The site on this DUF3144 domain-containing protein, from Gammaproteobacteria bacterium SG8_31, posed a problem of mixed chemistry. Its helices displayed acids, arginines and amides alongside aliphatic and aromatic side chains, so a binder had to cover nonpolar surface without stranding polar groups away from water.

Target sequence: MTDEATEREFRRVADTFIDLANEHIQTIQKENVGMALLFAAARFNAFVVASHAGTLEKYEGEHDKAVEFFTAEYLRMLRENLDDYRRAFEEAG

Starting antibody Fv: VH: QVQLQQPGAELVMPGASVKLSCKASGYTSKDTYNHWVKQRPGEGLEWIGEIDLYDGETNDNQKFKGKATLTVDKSSSTAYMQLSSLTSEDSAVYYCARSSRLNGTRPNMSYWGQGTSVTVSS VL: DIQMTQSPSSLSASLGGKVTITCKASQDVKYKVAWYQHKPGKGPRLLIHYTKYLYPGIPSRFSGSGSGRDYSFSISNLEPVDIATYYCLQTREGYTFGAGTKLELK

Modelled complex:
């Protein structure tokens, strides 16, 4: 499995979530759909952390690291995507 | 500020092949596809196919199977389309386009070249 | 293959007026419809994507709507720069353009 294949699969999976969000914004305000996505990510990632821990002691030991990791990753990804929109507006000019 | 550069015109003989180029300048994102679109005189736009600029995977309109072959040279940021066995039906303007993911949805053809006019002499 | 039936094929309208163009898909395209403007000698220009969202820099006098198989595109407060041919595009499975609508001003 190549890094390119892994990256493509990651993006393909992310696109399925984005397609579903775009269906929801047809009947639900886009700001509310955005918040629902944040909540879903937080809930699922908590499940992932808990699944790896297996015990309360290990879970408590991973808690703060998980918060730091997911917060930093979200900020990085959000800034990258906001920069893409900045470039589009600059092209329109 | 992606700009797509295409040669303006090509004059070719029936039965020959021609290789059209589409060179990008500026920044190119990882999820960029290059598309080709045909327009015959007095007719509408017709999608030919797309190619992933990073791995060369294609998705082609079956109508153009055997006619159009898409390739990419990643080092020069240039996409190519070869048209084979040319006939008068291939006389058209050929546009290249690139997708972008500006809205978080599936890419759309956002950046377009000015087109190459291919004339197959009779 | 998904077909896009666009109508009308041409229309004339007055400056400041409003026009509406429709596309009907042969099957549900789940909002994956874009609208393009094409002027002779230039590449097409993306106006609207995903049924109703303006591409950055496109003025709000352009609008779109629709669902399922039925989609509409409108231009209000028509200006001379709007003389062009307009195309819908479905992107759900492959890419299929409508036949186009040529807009002229009276």
């Amino acid at each position: 499995m190549t890094d390119e294949a892994t990256e493509r699969e990651f993006r393909r999976v992310a696109d399925t979530f984005i397609d579903l969000a775009n269906e929801h914004i047809q009947t639900i305000q886009k700001e509310n759909v955005g918040m629902a996505l944040l909540f879903a990510a937080a809930r699922f990632n908590a499940f992932v952390v808990a699944s790896h821990a297996g015990t309360l002691e290990k879970y408590e030991g991973e808690h703060d690291k998980a918060v730091e990791f997911f917060t930093a990753e979200y900020l990085r990804m959000l800034r990258e995507n906001l920069d893409d929109y900045r470039r589009a507006f600059e092209e329109a000019g | 500020q992606v700009q797509l550069q295409q040669p303006g015109a090509e004059l070719v003989m029936p039965g020959a092949s021609v290789k059209l180029s589409c060179k990008a300048s500026g920044y190119t994102s990882k999820d960029t596809y290059n598309h080709w679109v045909k327009q015959r005189p007095g007719e509408g736009l017709e999608w030919i196919g797309e190619i992933d600029l990073y791995d060369g995977e294609t998705n082609d309109n079956q109508k153009f199977k055997g006619k159009a072959t898409l390739t990419v040279d990643k080092s020069s940021s240039t996409a190519y389309m070869q048209l084979s066995s040319l006939t008068s039906e291939d006389s058209a303007v050929y546009y290249c386009a690139r997708s972008s993911r500006l809205n978080g949805t599936r890419p759309n053809m956002s950046y377009w070249g000015q087109g190459t006019s291919v004339t197959v002499s009779s | 293959d998904i077909q896009m039936t666009q109508s009308p094929s041409s229309l004339s309208a007055s400056l400041g007026g409003k026009v509406t163009i429709t596309c009907k898909a042969s099957q549900d395209v789940k909002y994956k419809v874009a609208w393009y403007q094409h002027k002779p000698g230039k590449g097409p220009r993306l106006l609207i994507h995903y049924t109703k969202y303006l591409y950055p820099g496109i003025p709000s006098r352009f609008s779109g709507s629709g669902s399922g198989r039925d989609y509409s595109f409108s231009i209000s407060n028509l200006e001379p720069v709007d003389i062009a041919t307009y195309y819908c595009l479905q992107t759900r499975e492959g890419y299929t353009f409508g036949a186009g609508t040529k807009l002229e001003l009276k």

All structures and binding effects described here were predicted computationally, and none is an experimental finding. Binder residues carry H: for the heavy chain or L: for the light chain, and target residues have no prefix. Numbering is sequential along each chain. Each mutant was made from the template, meaning the best design up to that point.

## Mutant 1

H:L102T, H:N103D, H:R106I and L:Y53R were evaluated together, and the mutant was predicted to bind about as tightly as the template, which was kept. H:Thr102 still lay against Tyr85 but lacked the leucine's backbone hydrogen bond, and H:Asp103 lost a marginal contact there. Gains at Asn22, packing from H:Ile106 and a hydrogen bond from L:Arg53, may have compensated.

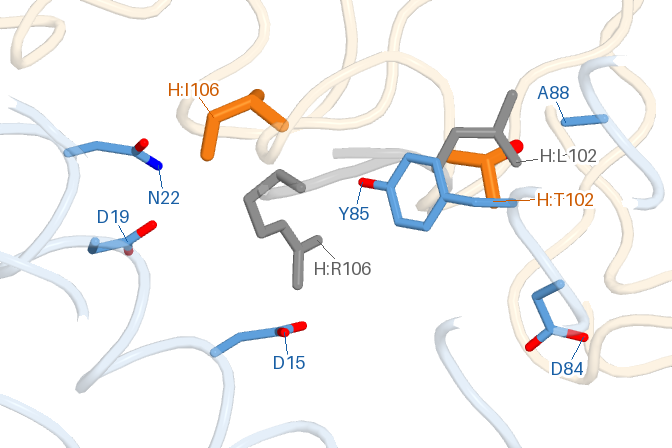
H:L102T and H:R106I with Asn22 and Tyr85, showing old side chains in gray, new ones in orange and target residues in blue. Dashes in these pictures mark polar contacts in a single prediction; a bond that most other predictions lack is treated as absent in the text.

## Mutant 2

H:G104L and L:Y50N, applied to the template, yielded a tighter predicted binder. H:Gly104 had only grazed Ile18 and Asn22, whereas leucine supplied a side chain to pack against Asn22. The smaller L:Asn50 kept the tyrosine's Asn22 contact and added a backbone hydrogen bond to Gln26, while L:Tyr53 gained a bond to the Ile25 backbone. The pair probably fitted this helix more closely, and both were carried forward.

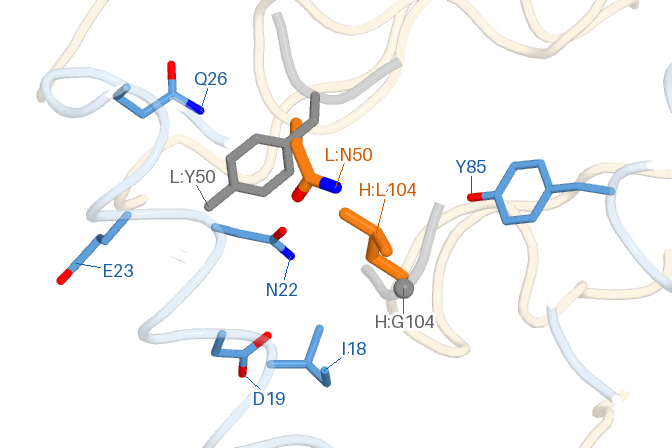
L:Y50N and H:G104L with Ile18, Asn22 and Gln26.

## Mutant 3

The computed outcome of H:Y54W and H:T105R was a less stable complex, so neither was kept. H:Trp54 gained packing on Glu4, but H:Arg105 gave up the threonine's contact with Ile18 and, despite its complementary charge, hardly reached Asp15 or Asp19. H:Tyr27 also came away from Arg87.

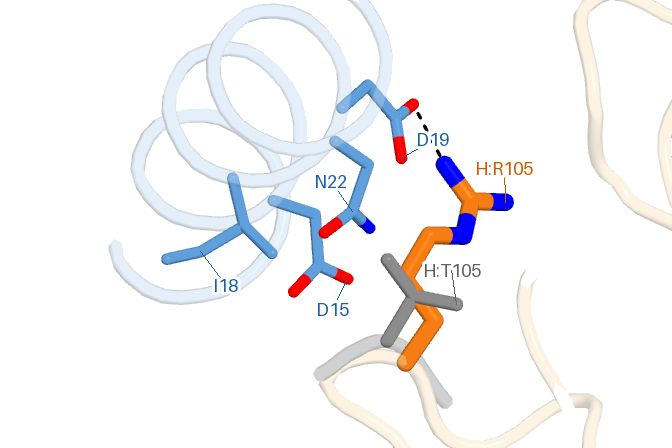
H:T105R with Asp15, Ile18 and Asp19.

## Mutant 4

The H:Y54G, H:E57F, H:R101N and H:R106P mutant was modelled as a stronger binder and became the template. H:Phe57 packed on Arg8 as the glutamate had, now offering an aromatic face that can suit arginine. H:Asn101 gave up a salt bridge to Asp84, while positions H:54 and H:106 had little contact before or after. New hydrogen bonds from H:Thr105 to Asn22 and H:Tyr111 to Glu91 may explain the gain, although H:Asp31 now sat near the like-charged Glu7.

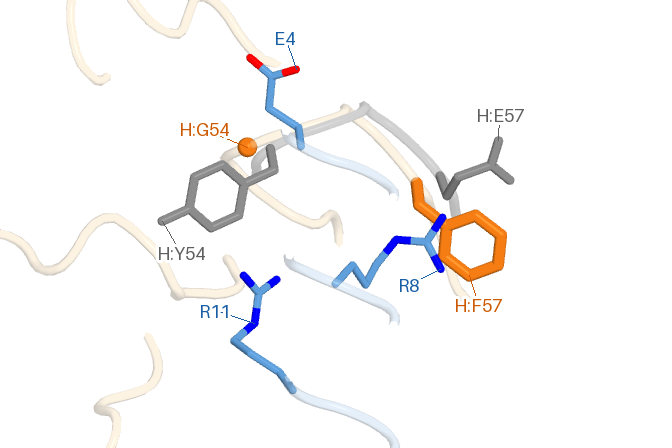
H:Y54G and H:E57F with Glu4, Arg8 and Arg11.

## Mutant 5

H:D31S and L:Y53I were evaluated next, and the result was a tighter predicted binder. H:Ser31 surrendered a salt bridge to Arg11 but presumably relieved repulsion from Glu7. L:Ile53 kept nonpolar packing on Ile25 without the tyrosine's hydrogen bond. Elsewhere, H:Tyr27 hydrogen-bonded to Arg87, H:Thr32 met Arg11 and H:Thr105 packed against Asp19. Both mutations entered the template.

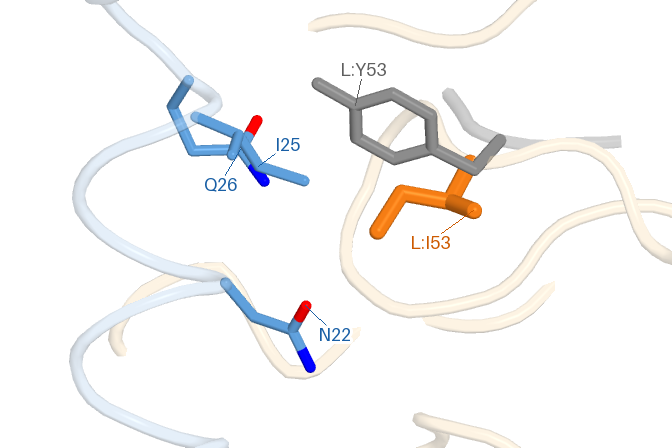
L:Y53I with Asn22, Ile25 and Gln26.

## Mutant 6

Applying H:D55S and L:Y31M yielded a far looser binder in the prediction. Neutral H:Ser55 could not replace the aspartate's salt bridge to Arg8, and L:Met31 only brushed Gln26, where tyrosine had covered both Glu23 and Gln26. Heavy-chain contacts with Arg87 and Glu91 were also lost. The template stood.

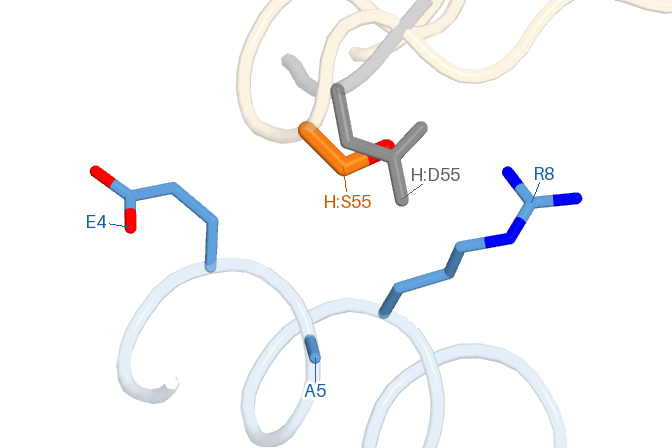
H:D55S with Glu4, Ala5 and Arg8.

## Mutant 7

H:F57Y with H:N101W was predicted to destabilize the complex greatly, and the pair was dropped. H:Tyr57 still rested on Arg8, but H:Trp101 made less contact with Asp84 than asparagine had. H:Asn103 lost hydrogen bonds to Asn22 and Y85's backbone partnership with it also ended, suggesting that the bulky indole disturbed the CDR-H3 loop.

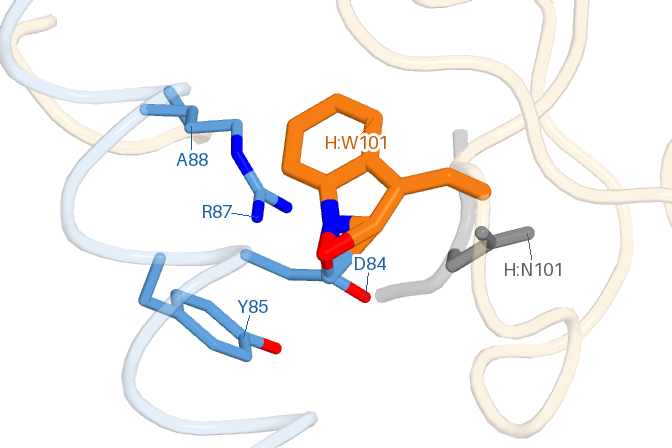
H:N101W with Asp84, Tyr85 and Arg87.

## Mutant 8

The H:Y111A and L:I53N mutant was a much weaker predicted binder than the template. H:Ala111 removed both packing and a hydrogen bond at Glu91, and polar L:Asn53 scarcely met the nonpolar Ile25. Either loss could have dominated, and neither mutation was retained.

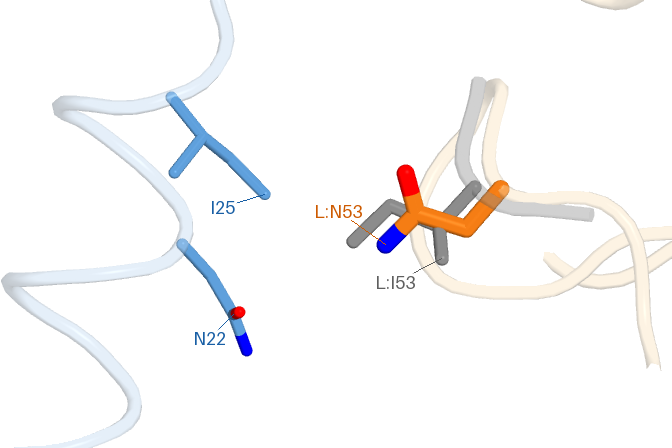
L:I53N with Asn22 and Ile25.

## Mutant 9

H:Y27V, L:Y31I, L:K32R and L:T51E were evaluated together, and modelled binding was far looser. L:Arg32 preserved the Asp19 salt bridge and L:Glu51 gained a hydrogen bond to Gln26. However, the short H:Val27 lost Arg87, L:Ile31 traded Gln26 for Asn22, and H:Thr105, L:Asn50 and L:Lys52 each lost a hydrogen bond. These losses apparently prevailed, and the template stayed.

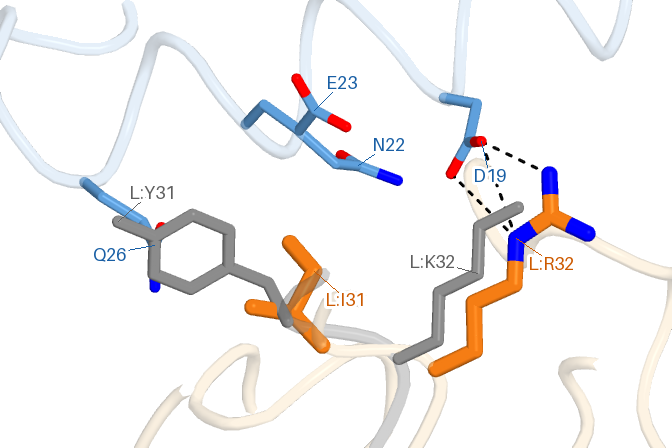
L:Y31I and L:K32R with Asp19, Glu23 and Gln26.

## Mutant 10

H:D55I and H:T105F, applied to the template, yielded a much looser predicted binder and were discarded. H:Ile55 touched Arg8 without a salt bridge, while H:Phe105 lay on Asp15 and Asp19, losing the threonine's Ile18 packing and hydrogen bonds to Asp19 and Asn22. Nonpolar contact seemed a poor substitute for these polar pairings.

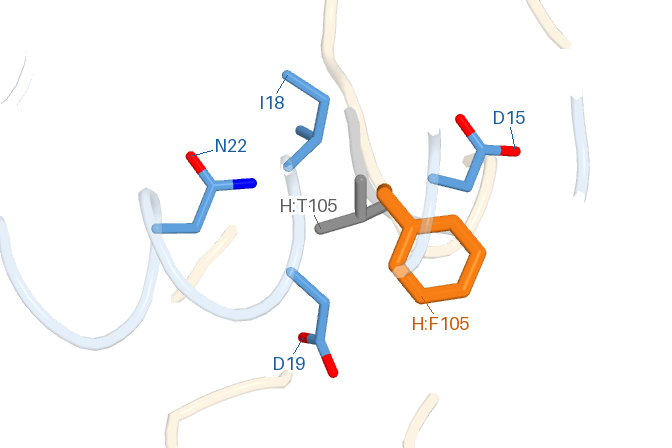
H:T105F with Asp15, Ile18, Asp19 and Asn22.

## Mutant 11

The modelled outcome of H:L102F and L:P56Y was severe destabilization. Leucine and proline had both packed on Tyr85 and Ala88. Their larger replacements left Tyr85, with H:Phe102 on Ala88 and Phe89 and L:Tyr56 on Phe89 and Ala92. The binder shifted on the target, suggesting too little room for both rings. Neither was kept.

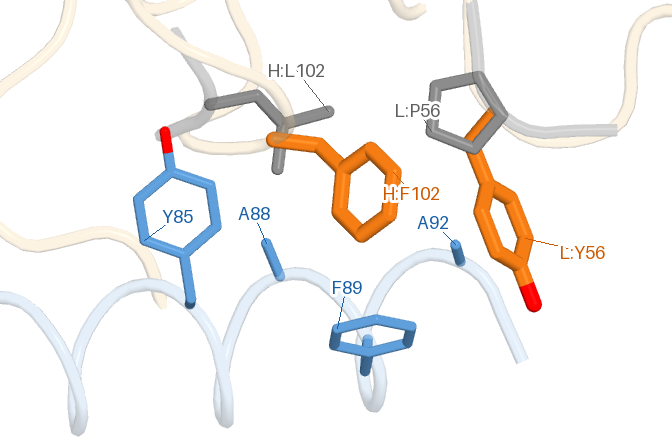
H:L102F and L:P56Y with Tyr85, Ala88 and Phe89, the old binder overlaid on the new pose.

## Mutant 12

The H:K30H and H:T105Y mutant was predicted to be far weaker than the template and was set aside. Position H:30 went from no stable contact to a glancing one with Asp84. H:Tyr105 lay on Asp15 and Asp19, but its distant hydroxyl reproduced neither of the threonine's hydrogen bonds, and Ile18 packing vanished, making this mutation the likelier cause.

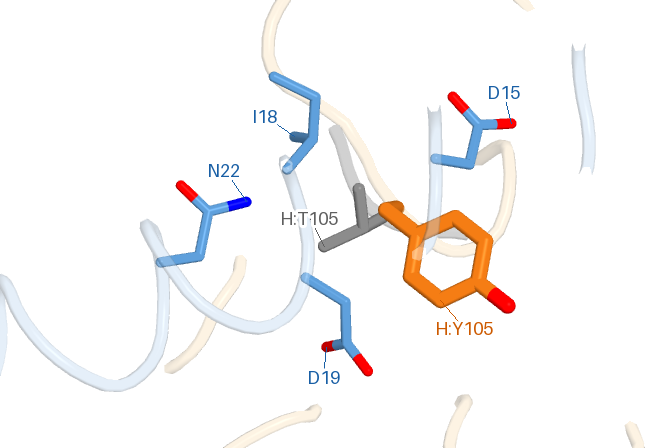
H:T105Y with Asp15, Ile18, Asp19 and Asn22.

## Mutant 13

H:Y27R, H:D55G, H:Y111K and L:Y31R were evaluated as a set, and expected binding was far looser. The replaced side chains had engaged Arg87, Arg8, Glu91 and Gln26, respectively. The mutant could not be placed reliably on the target, so no new contacts were available to explain the result. The template was unchanged.

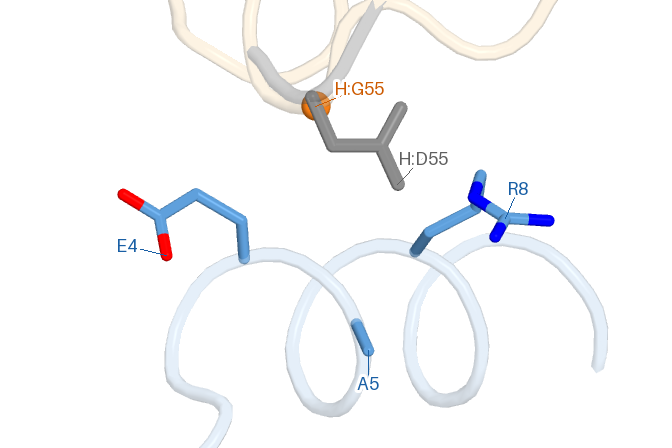
H:D55G with Glu4 and Arg8, the mutant overlaid on the template's pose.

## Mutant 14

Applying H:Y33W, H:T105I, H:Y111L and L:P56V yielded much looser computed binding. In a shifted pose, H:Ile105, lacking a hydroxyl, left Asp19 and Asn22 for Tyr85. H:Leu111 hardly reached Glu91, L:Val56 lost Tyr85 and Ala88, and H:Trp33 remained peripheral. No single cause could be isolated, and all were dropped.

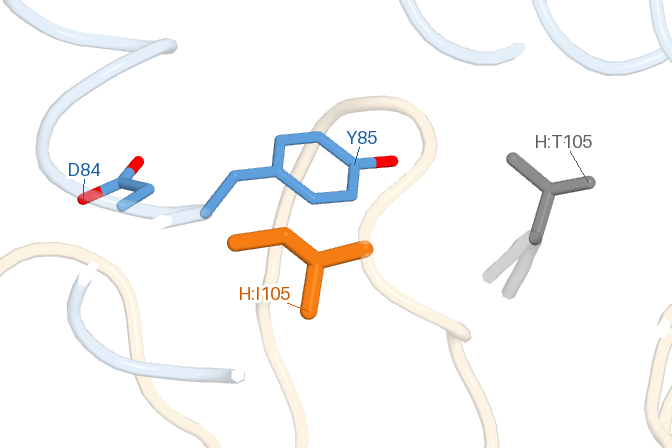
H:T105I with Asp84 and Tyr85, the old binder overlaid on the new pose.

## Mutant 15

The predicted outcome of H:N34D, H:N101W, H:N103G and H:T105S was a much less stable complex. H:Gly103 lost the asparagine's hydrogen bonds bridging Asn22 and Tyr85, and H:Trp101 left Asp84. H:Ser105 retained a hydroxyl yet only skimmed Asn22, perhaps because the loop had rearranged. Position H:34 made no lasting contact either way. The template stood.

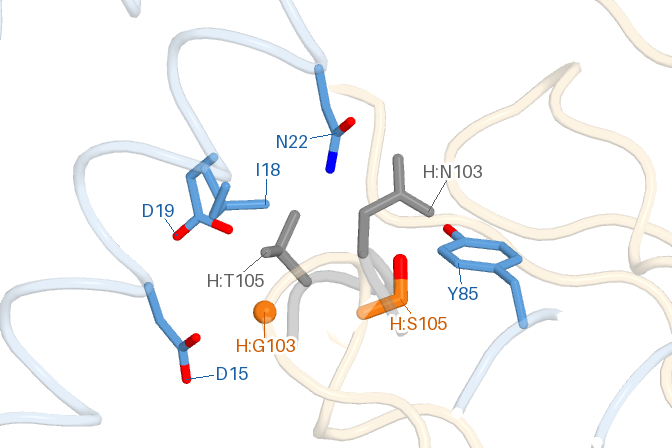
H:T105S and H:N103G with Asp19, Asn22 and Tyr85.

## Mutant 16

The H:Y27W and L:N50G mutant was a weaker predicted binder and was not adopted. H:Trp27 packed on Arg87 without the tyrosine's hydrogen bond. L:Gly50 kept the backbone bond to Gln26 but had no side chain to cover Asn22, which also lost its bond from H:Thr105.

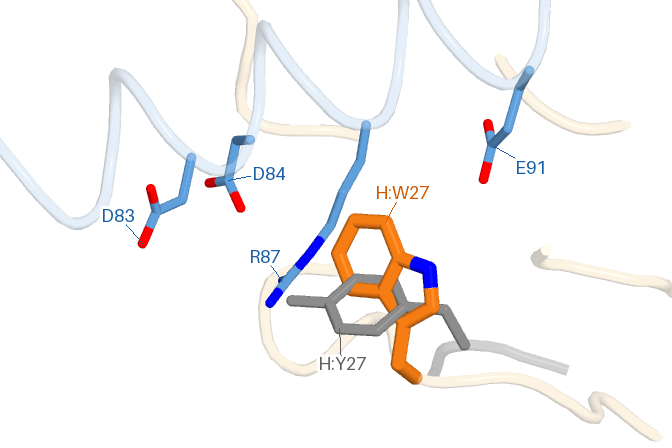
H:Y27W with Asp84, Arg87 and Glu91.

## Mutant 17

H:D52H and H:Y111F were evaluated together, and predicted binding was about as tight as the template's, so the template remained. H:His52 kept Arg8 packing but lost salt bridges to Arg8 and Arg11, and H:Phe111 lost the hydrogen bond and most contact with Glu91. H:Ser31 gained packing and a hydrogen bond at Arg11, but with further losses elsewhere, the contacts did not fully explain this tolerance.

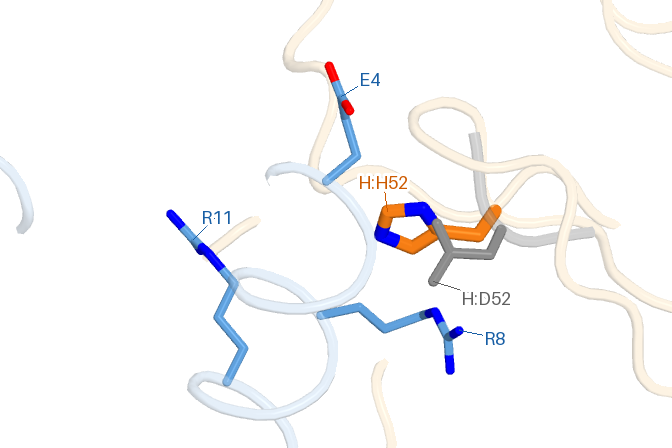
H:D52H with Glu4, Arg8 and Arg11.

## The best design and the site's preferences

Mutant 5 was the best overall, with a confidently modelled interface and far better predicted binding than the start. It carried H:D31S, H:Y54G, H:E57F, H:R101N, H:G104L, H:R106P, L:Y50N and L:Y53I.

Final sequence: VH: QVQLQQPGAELVMPGASVKLSCKASGYTSKSTYNHWVKQRPGEGLEWIGEIDLGDGFTNDNQKFKGKATLTVDKSSSTAYMQLSSLTSEDSAVYYCARSSNLNLTPPNMSYWGQGTSVTVSS VL: DIQMTQSPSSLSASLGGKVTITCKASQDVKYKVAWYQHKPGKGPRLLIHNTKILYPGIPSRFSGSGSGRDYSFSISNLEPVDIATYYCLQTREGYTFGAGTKLELK

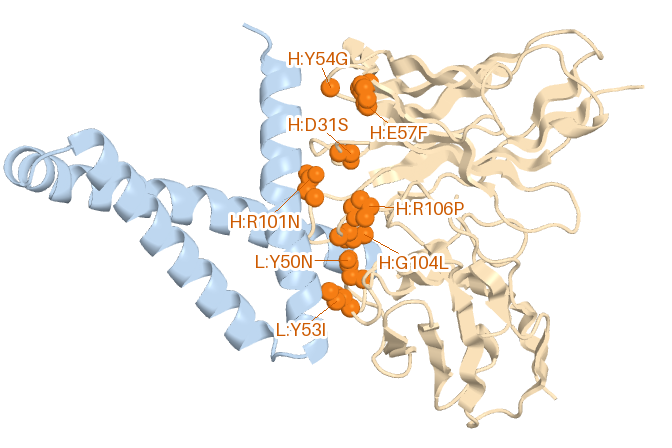
The final complex, with the target pale blue, the binder pale orange and side chains that differ from the start as orange spheres.

Because mutations always came in groups, preferences at single positions remained inferences. The predictions favored compact polar residues in CDR-H3: H:Thr105 against Ile18, Asp19 and Asn22, H:Asn103 between Asn22 and Tyr85, and H:Asn101 on Asp84. L:Asn50 similarly suited Asn22 and Gln26. Modest nonpolar side chains fitted the hydrophobic patches, with H:Leu102 and L:Pro56 around Tyr85 and Ala88, and L:Ile53 on Ile25.

Around these, the predictions favored an acid at H:55 for Arg8, a base at L:32 for Asp19, and tyrosines at H:27 for Arg87 and L:31 for Glu23 and Gln26. An aromatic ring appeared preferable at H:111, though its hydroxyl and the charge at H:52 seemed dispensable. The changes to avoid were bulky residues at H:105, tryptophan at H:101, enlarging H:102 and L:56 together, removing the H:55 charge, and possibly placing an acid beside Glu7.